# Reading a nanobody interface on a Bordetella HxlR-type protein

The binder covers a patch of helices and an adjoining loop, where hydrophobic side chains lie among charged and polar ones. This surface belongs to an HTH hxlR-type domain-containing protein from Bordetella genomosp. 10. All structures and effects on binding here are a prediction model's estimates, not measurements.

Target sequence: MRKIQQNVSREPVALLCDSEEAKVVREFMAKVGDKWTIMVVVLLGRRPTHRARFSELQKLVTGISQRMLSTTLRALERDGFVLREVFPEVPPRVEYELTARGLSLLEPLHNLVAWIGDNWESIKKSRELFDQRPRGVGSDR

Starting nanobody: QVQLVESGGGLVQPGRSLRLSCAASGYTIIFADMAWYRQAPGKQRELVASITWNGKTNYADSVKGRFTISRDNGKNTVYLQMNSLKPEDTAVYYCNVQDDDYWGQGTQVTVSS

Predicted structure:
Amino acid sequence: MRKIQQNVSREPVALLCDSEEAKVVREFMAKVGDKWTIMVVVLLGRRPTHRARFSELQKLVTGISQRMLSTTLRALERDGFVLREVFPEVPPRVEYELTARGLSLLEPLHNLVAWIGDNWESIKKSRELFDQRPRGVGSDR
Amino acid sequence: QVQLVESGGGLVQPGRSLRLSCAASGYTIIFADMAWYRQAPGKQRELVASITWNGKTNYADSVKGRFTISRDNGKNTVYLQMNSLKPEDTAVYYCNVQDDDYWGQGTQVTVSS
């Protein structure tokens, strides 16, 4: 007699469907999909103990303003992806560290960035071919 | 603190195989380019193999077809499979994080008859 084991799995597509859970997922993905958010999470993940001072992050994230980095870090802190720690020095030192939840983002982000890296030359070529197409070629052709 | 701990070295006869491991702690390798270097007595340290964060590999000519570098990001570990070992492969093998210049303490590989 064969044992039947029901394996309840979550379909990734179901998380993108139009439901209450799907609305939460879409709102979160819009926040995390911000270009600065991905860069900050990845760069923190590359730091020893996944931790950095604000000034270190600003140097690592090329082109980010102090305001944008602060806004990005605050959003990450609010959602539980980073911890902010203030050390009582003169002047005070502020550091940010990925939480366990923040660390768990590194694998999905790696897969996305790797896919982009593998495909971007092909995408660029498709864009070039599209941009070279004659516009307004007659429909009876 | 960042630590890279190599293991798997030893004394083997020519033609045999060894598998080296490099386990990282205090550093997450998933977005790092990793490498194996080796240094024989009296010689300069040389690159043996490298693997990019997205899995692209490169090998020294002297080891192509015999050595395979791989990574397991879930275990935070890099491997070097060394087949058809030759006496010329005798060296201390070092694991390296290329972007941030972190190094392990090395593991000795000795190939002799």

Numbering runs sequentially along each chain, without an antibody scheme. Every substitution is in the binder, and each candidate is compared with the parent, the best design so far.

## Asp99→Glu

Problem: Asp99 in CDR3 packs against target Arg46 and forms a salt bridge with it. Does glutamate bring about stronger predicted binding?

Solution: No; predicted binding roughly matches the parent, which stays. Glu99 makes the same contacts, so the charge seems to serve equally well at either length.

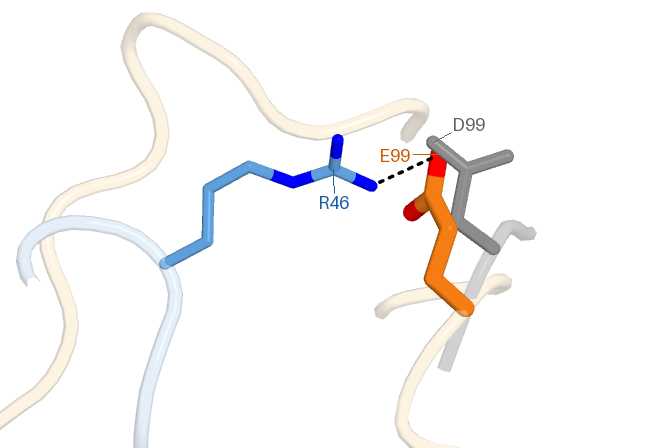
Asp99→Glu beside target Arg46, with the old side chain gray, the new one orange and target residues blue. In every panel, a dashed line is a polar contact in that particular model; the description keeps to bonds found in a majority of the models.

## Phe31→Leu

Problem: Phe31 in CDR1 nestles among target Val42, Arg46, Leu106, Leu109 and His110. What is the likely effect of leucine?

Solution: A predicted loss in binding, with no reliable pose, so Phe31 stays. Leucine is also hydrophobic, but probably lacks the reach and flat face to fill this pocket.

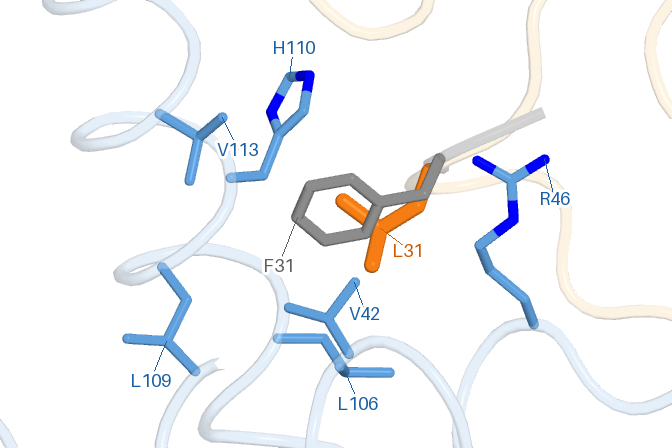
Phe31→Leu with target Val42, Arg46, Leu106, Leu109, His110 and Val113.

## Tyr27→Gly

Problem: Tyr27 in CDR1 rests against target Arg46. If the glycine variant were built, would it beat the parent?

Solution: Most likely, yes, and it becomes the parent. Gly27 only grazes target His50, but the interface rearranges. Binder Asp33 gains a salt bridge to Arg46, while Val2 forms a backbone hydrogen bond with target Pro48 and Val97 packs against that proline.

Binder Gly26 loses its backbone bond to target Thr49, Ile30 leaves target Leu106, and Asp99 stops packing on Arg46. Removing the ring plausibly lets CDR1 settle differently.

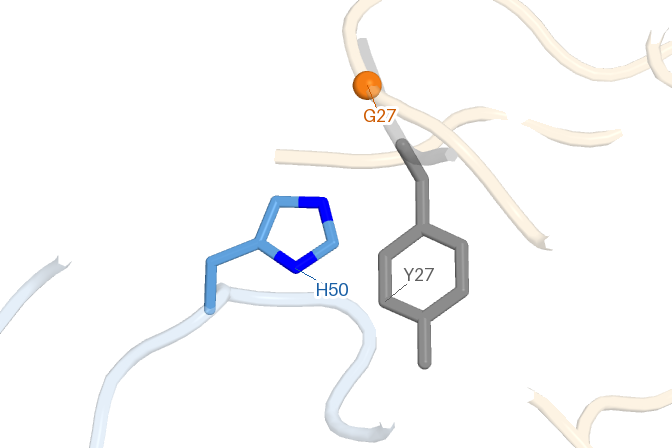
Tyr27→Gly near target His50, with the old binder laid onto the new pose.

## Trp53→Arg

Problem: Trp53 in CDR2 covers target His110, Val113 and Ala114. Is the arginine variant predicted to be a stronger binder?

Solution: No, far weaker, and it is dropped. It cannot be placed with confidence. A flexible, charged chain is presumably a poor cover for this largely nonpolar helix face.

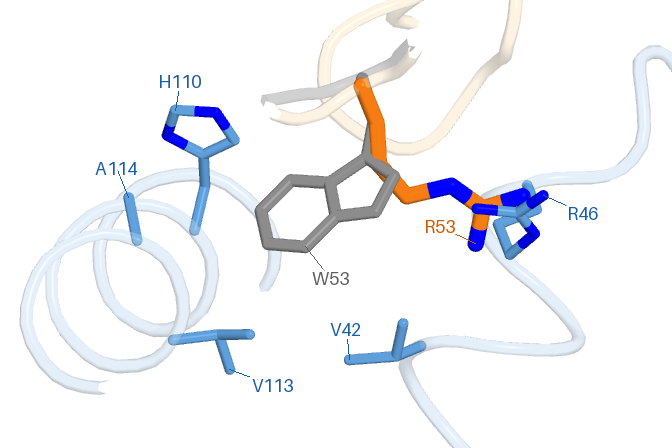
Trp53→Arg laid onto the parent's pose, with target Val42, Arg46, His110, Val113 and Ala114.

## Ile30→Gln and Phe31→Met

Problem: In CDR1, Ile30 touches target Glu107 and His110, while Phe31 fills its pocket and makes a backbone hydrogen bond to target Arg46. What is the verdict on glutamine and methionine here?

Solution: Unfavourable, with much weaker predicted binding and no dependable pose. The parent stands. Losing the ring may matter, as with leucine, but the glutamine could share the blame.

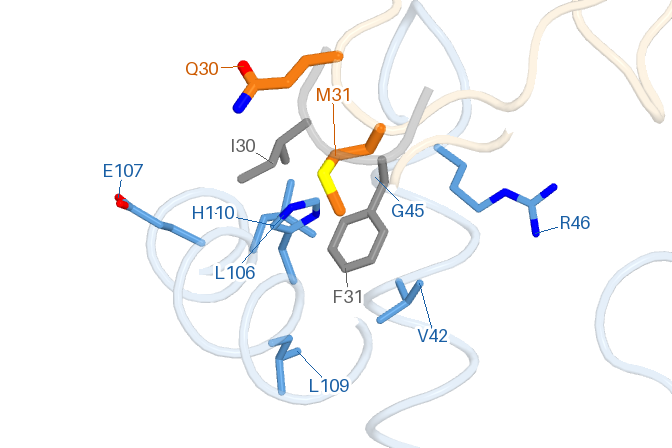
Ile30→Gln and Phe31→Met with target Val42, Gly45, Arg46, Leu106, Glu107, Leu109 and His110.

## Gly27→Tyr and Thr28→Asn

Problem: Gly27 brushes target His50, to which its CDR1 neighbour Thr28 makes a backbone hydrogen bond. Do tyrosine and asparagine strengthen predicted binding?

Solution: No, it weakens sharply, the pose becomes uncertain, and neither is kept. Tyrosine reverses the earlier gain, but the starting design accommodated it, so asparagine may add a cost of its own.

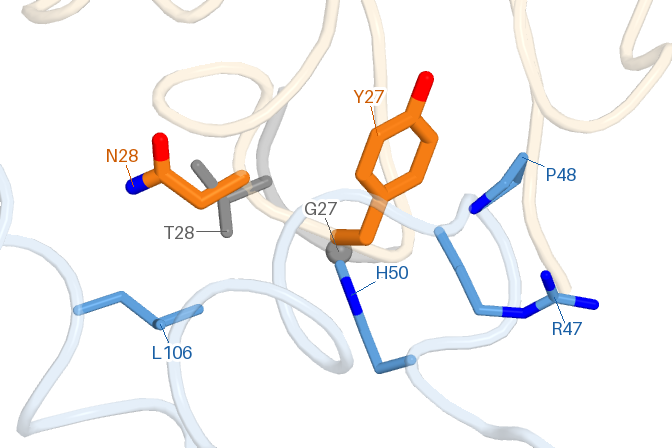
Gly27→Tyr and Thr28→Asn laid onto the parent's pose, with target Arg47, Pro48, His50 and Leu106.

## Ile30→Trp and Ala32→Trp

Problem: Ile30 lies against target Glu107 and His110, and Ala32, also in CDR1, hardly reaches target Arg46. What is the likely effect of two tryptophans?

Solution: A predicted gain in binding, and both enter the parent. Trp30 adds target Leu106 to its contacts. Trp32 packs on target Arg46, Arg47, Pro48 and His50, and hydrogen-bonds to the backbone of Gly45 and Arg47.

Binder Gln1 loses contact with target Thr49, and Val2 loses its bond to Pro48. The broad rings probably repay this by covering more surface, though their separate shares are unknown.

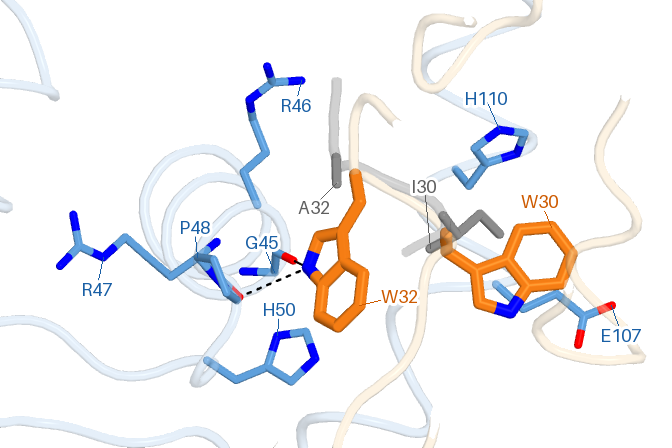
Ile30→Trp and Ala32→Trp with target Gly45, Arg46, Arg47, Pro48, His50, Glu107 and His110.

## Asp100→Glu

Problem: Asp100 in CDR3 leans on target Pro48. Would a glutamate variant, once built, beat the parent?

Solution: Probably not; they would be about even, so Asp100 stays. Glu100 still meets Pro48, while binder Trp32 stops packing on target Arg47. Proline offers no charge to pair with, so extra reach seems to buy little.

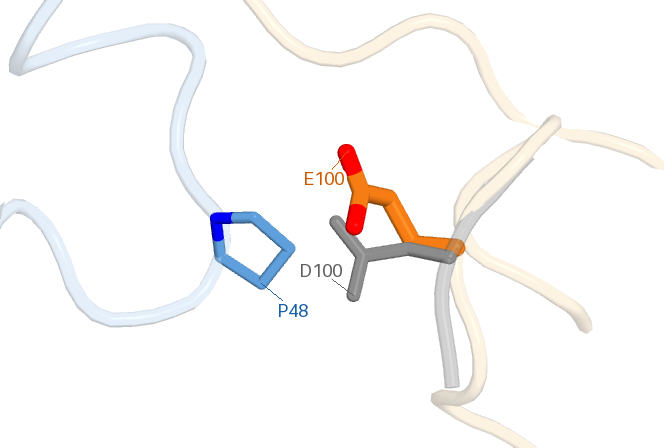
Asp100→Glu beside target Pro48.

## Gly27→Pro and Trp32→Pro

Problem: Gly27 skims target His50, and Trp32 packs and hydrogen-bonds along the target's loop. Is the double proline variant a stronger binder in the model?

Solution: No, much weaker, with no trustworthy pose, and the parent remains. Proline restricts the backbone and cannot donate a hydrogen bond as tryptophan does. Either substitution could distort CDR1.

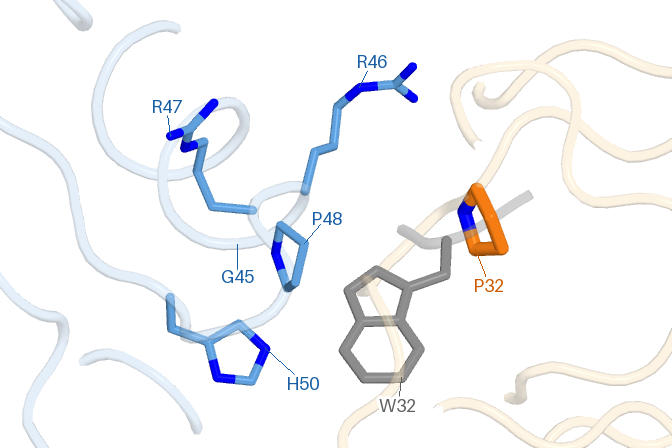
Trp32→Pro with target Gly45, Arg46, Arg47, Pro48 and His50.

## Phe31→Tyr and Asp33→Thr

Problem: Phe31 occupies the pocket beside target Arg46, and Asp33 in CDR1 forms a salt bridge with that arginine. What is the verdict on tyrosine and threonine?

Solution: Unfavourable: predicted binding falls steeply, no clear pose emerges, and both are discarded. Tyrosine may push a hydroxyl into a greasy pocket, and threonine cannot form the salt bridge. Either could account for the loss.

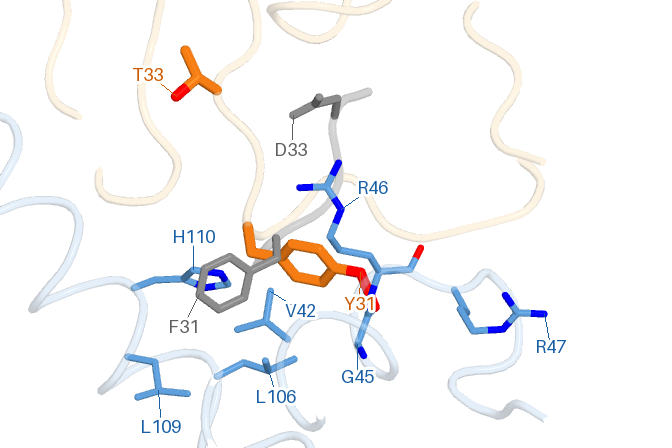
Phe31→Tyr and Asp33→Thr with target Val42, Gly45, Arg46, Arg47, Leu106, Leu109 and His110.

## Tyr102→Arg

Problem: Tyr102 in CDR3 packs against target Pro48 and Thr49. Does arginine bring about stronger predicted binding?

Solution: Yes, and this candidate becomes the parent. Arg102 makes only glancing contact with those residues, binder Val2 gains packing on Thr49, and Trp32 loses packing on target Arg47. These contacts do not readily explain the gain.

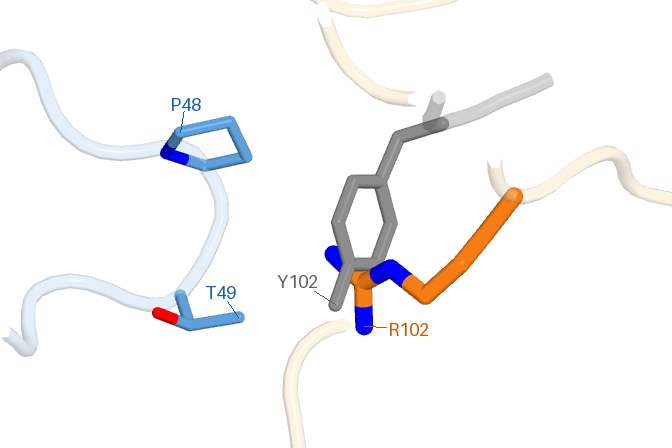
Tyr102→Arg beside target Pro48 and Thr49.

## Gly27→Ala and Trp53→Phe

Problem: Gly27 just reaches target His50. Trp53 covers target His110 and Val113, with a backbone hydrogen bond to His110. What is the likely effect of alanine and phenylalanine?

Solution: A predicted loss in binding, so the parent stays. Ala27 still only grazes His50, and binder Thr28 gains target Leu106. Phe53 keeps both His110 interactions but trades Val113 for target Arg46. The smaller ring may cover the helix less well, although alanine could also hinder CDR1.

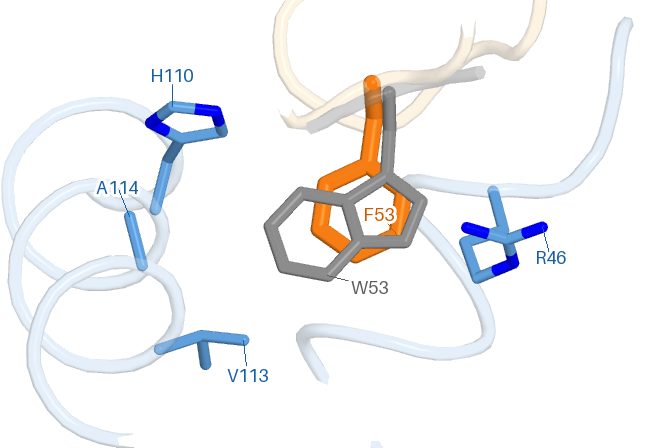
Trp53→Phe with target Arg46, His110, Val113 and Ala114.

## Trp30→Lys and Val97→Phe

Problem: Trp30 spreads over target Leu106, Glu107 and His110, and Val97 in CDR3 touches target Pro48. Would a variant with lysine and phenylalanine beat the parent?

Solution: Probably not; it would fall far short and is set aside. Its pose is unresolved. Lysine might pair with Glu107 but sacrifices a broad ring, and phenylalanine may crowd Pro48; the two effects cannot be separated.

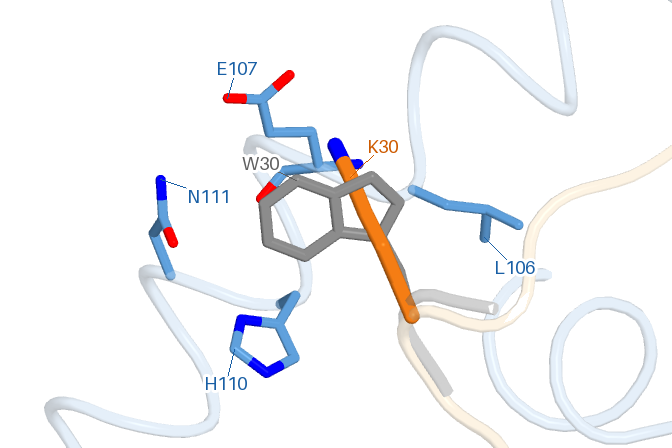
Trp30→Lys laid onto the parent's pose, with target Leu106, Glu107, His110 and Asn111.

## Gly27→Leu

Problem: Gly27 sits at the edge of target His50. Is the leucine variant expected to be a stronger binder?

Solution: No, far weaker, with no convincing pose, so glycine stays. This lone substitution suggests that the present CDR1 arrangement needs either the space or the backbone freedom that glycine allows.

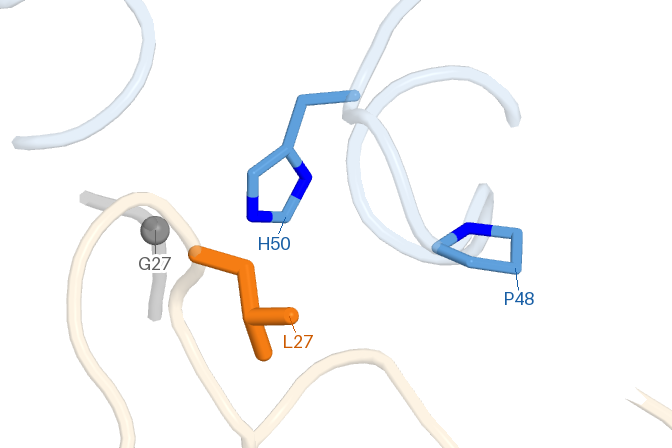
Gly27→Leu laid onto the parent's pose, with target Pro48 and His50.

## Gly27→Gln and Arg102→Thr

Problem: Gly27 lightly touches target His50, as Arg102 does target Pro48 and Thr49. What is the verdict on glutamine and threonine?

Solution: Unfavourable, with far weaker predicted binding and no settled pose. Neither is kept. Glutamine may disturb CDR1 as leucine seems to, but threonine's part is unknown.

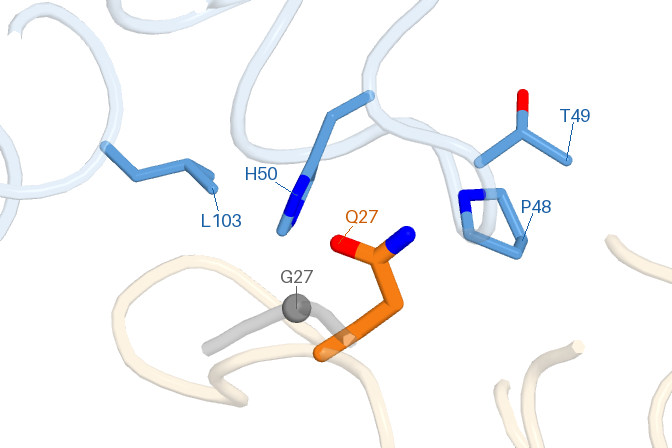
Gly27→Gln with target Pro48, Thr49, His50 and Leu103.

## What this target wants

The best design carries Tyr27→Gly, Ile30→Trp, Ala32→Trp and Tyr102→Arg. It is predicted to bind far better than the start, with moderate confidence in the modelled interface.

Final nanobody: QVQLVESGGGLVQPGRSLRLSCAASGGTIWFWDMAWYRQAPGKQRELVASITWNGKTNYADSVKGRFTISRDNGKNTVYLQMNSLKPEDTAVYYCNVQDDDRWGQGTQVTVSS

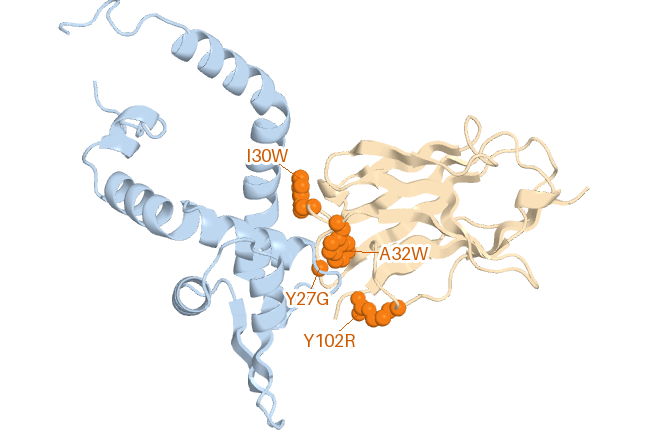
The final complex, with the target pale blue, the binder pale orange and the substituted side chains as orange spheres.

The predictions favour an aromatic core: binder Phe31 in the pocket lined by target Val42, Leu106 and Leu109, with Trp30 and Trp53 on the helix around target His110. Binder Trp32 lies along the target's loop, and Asp33 supplies a negative charge for target Arg46.

At the edges, they favour glycine at binder position 27 and arginine over tyrosine at 102. Binder Thr28 holds target His50 through a backbone bond, while Val97 and Asp100 meet target Pro48. Glutamate in place of Asp99 or Asp100 makes little difference.

The clearest things to avoid are leucine at 31, arginine at 53 and bulk at 27. Prolines in CDR1 and removal of the Asp33 charge also look risky, though that evidence comes only from paired substitutions.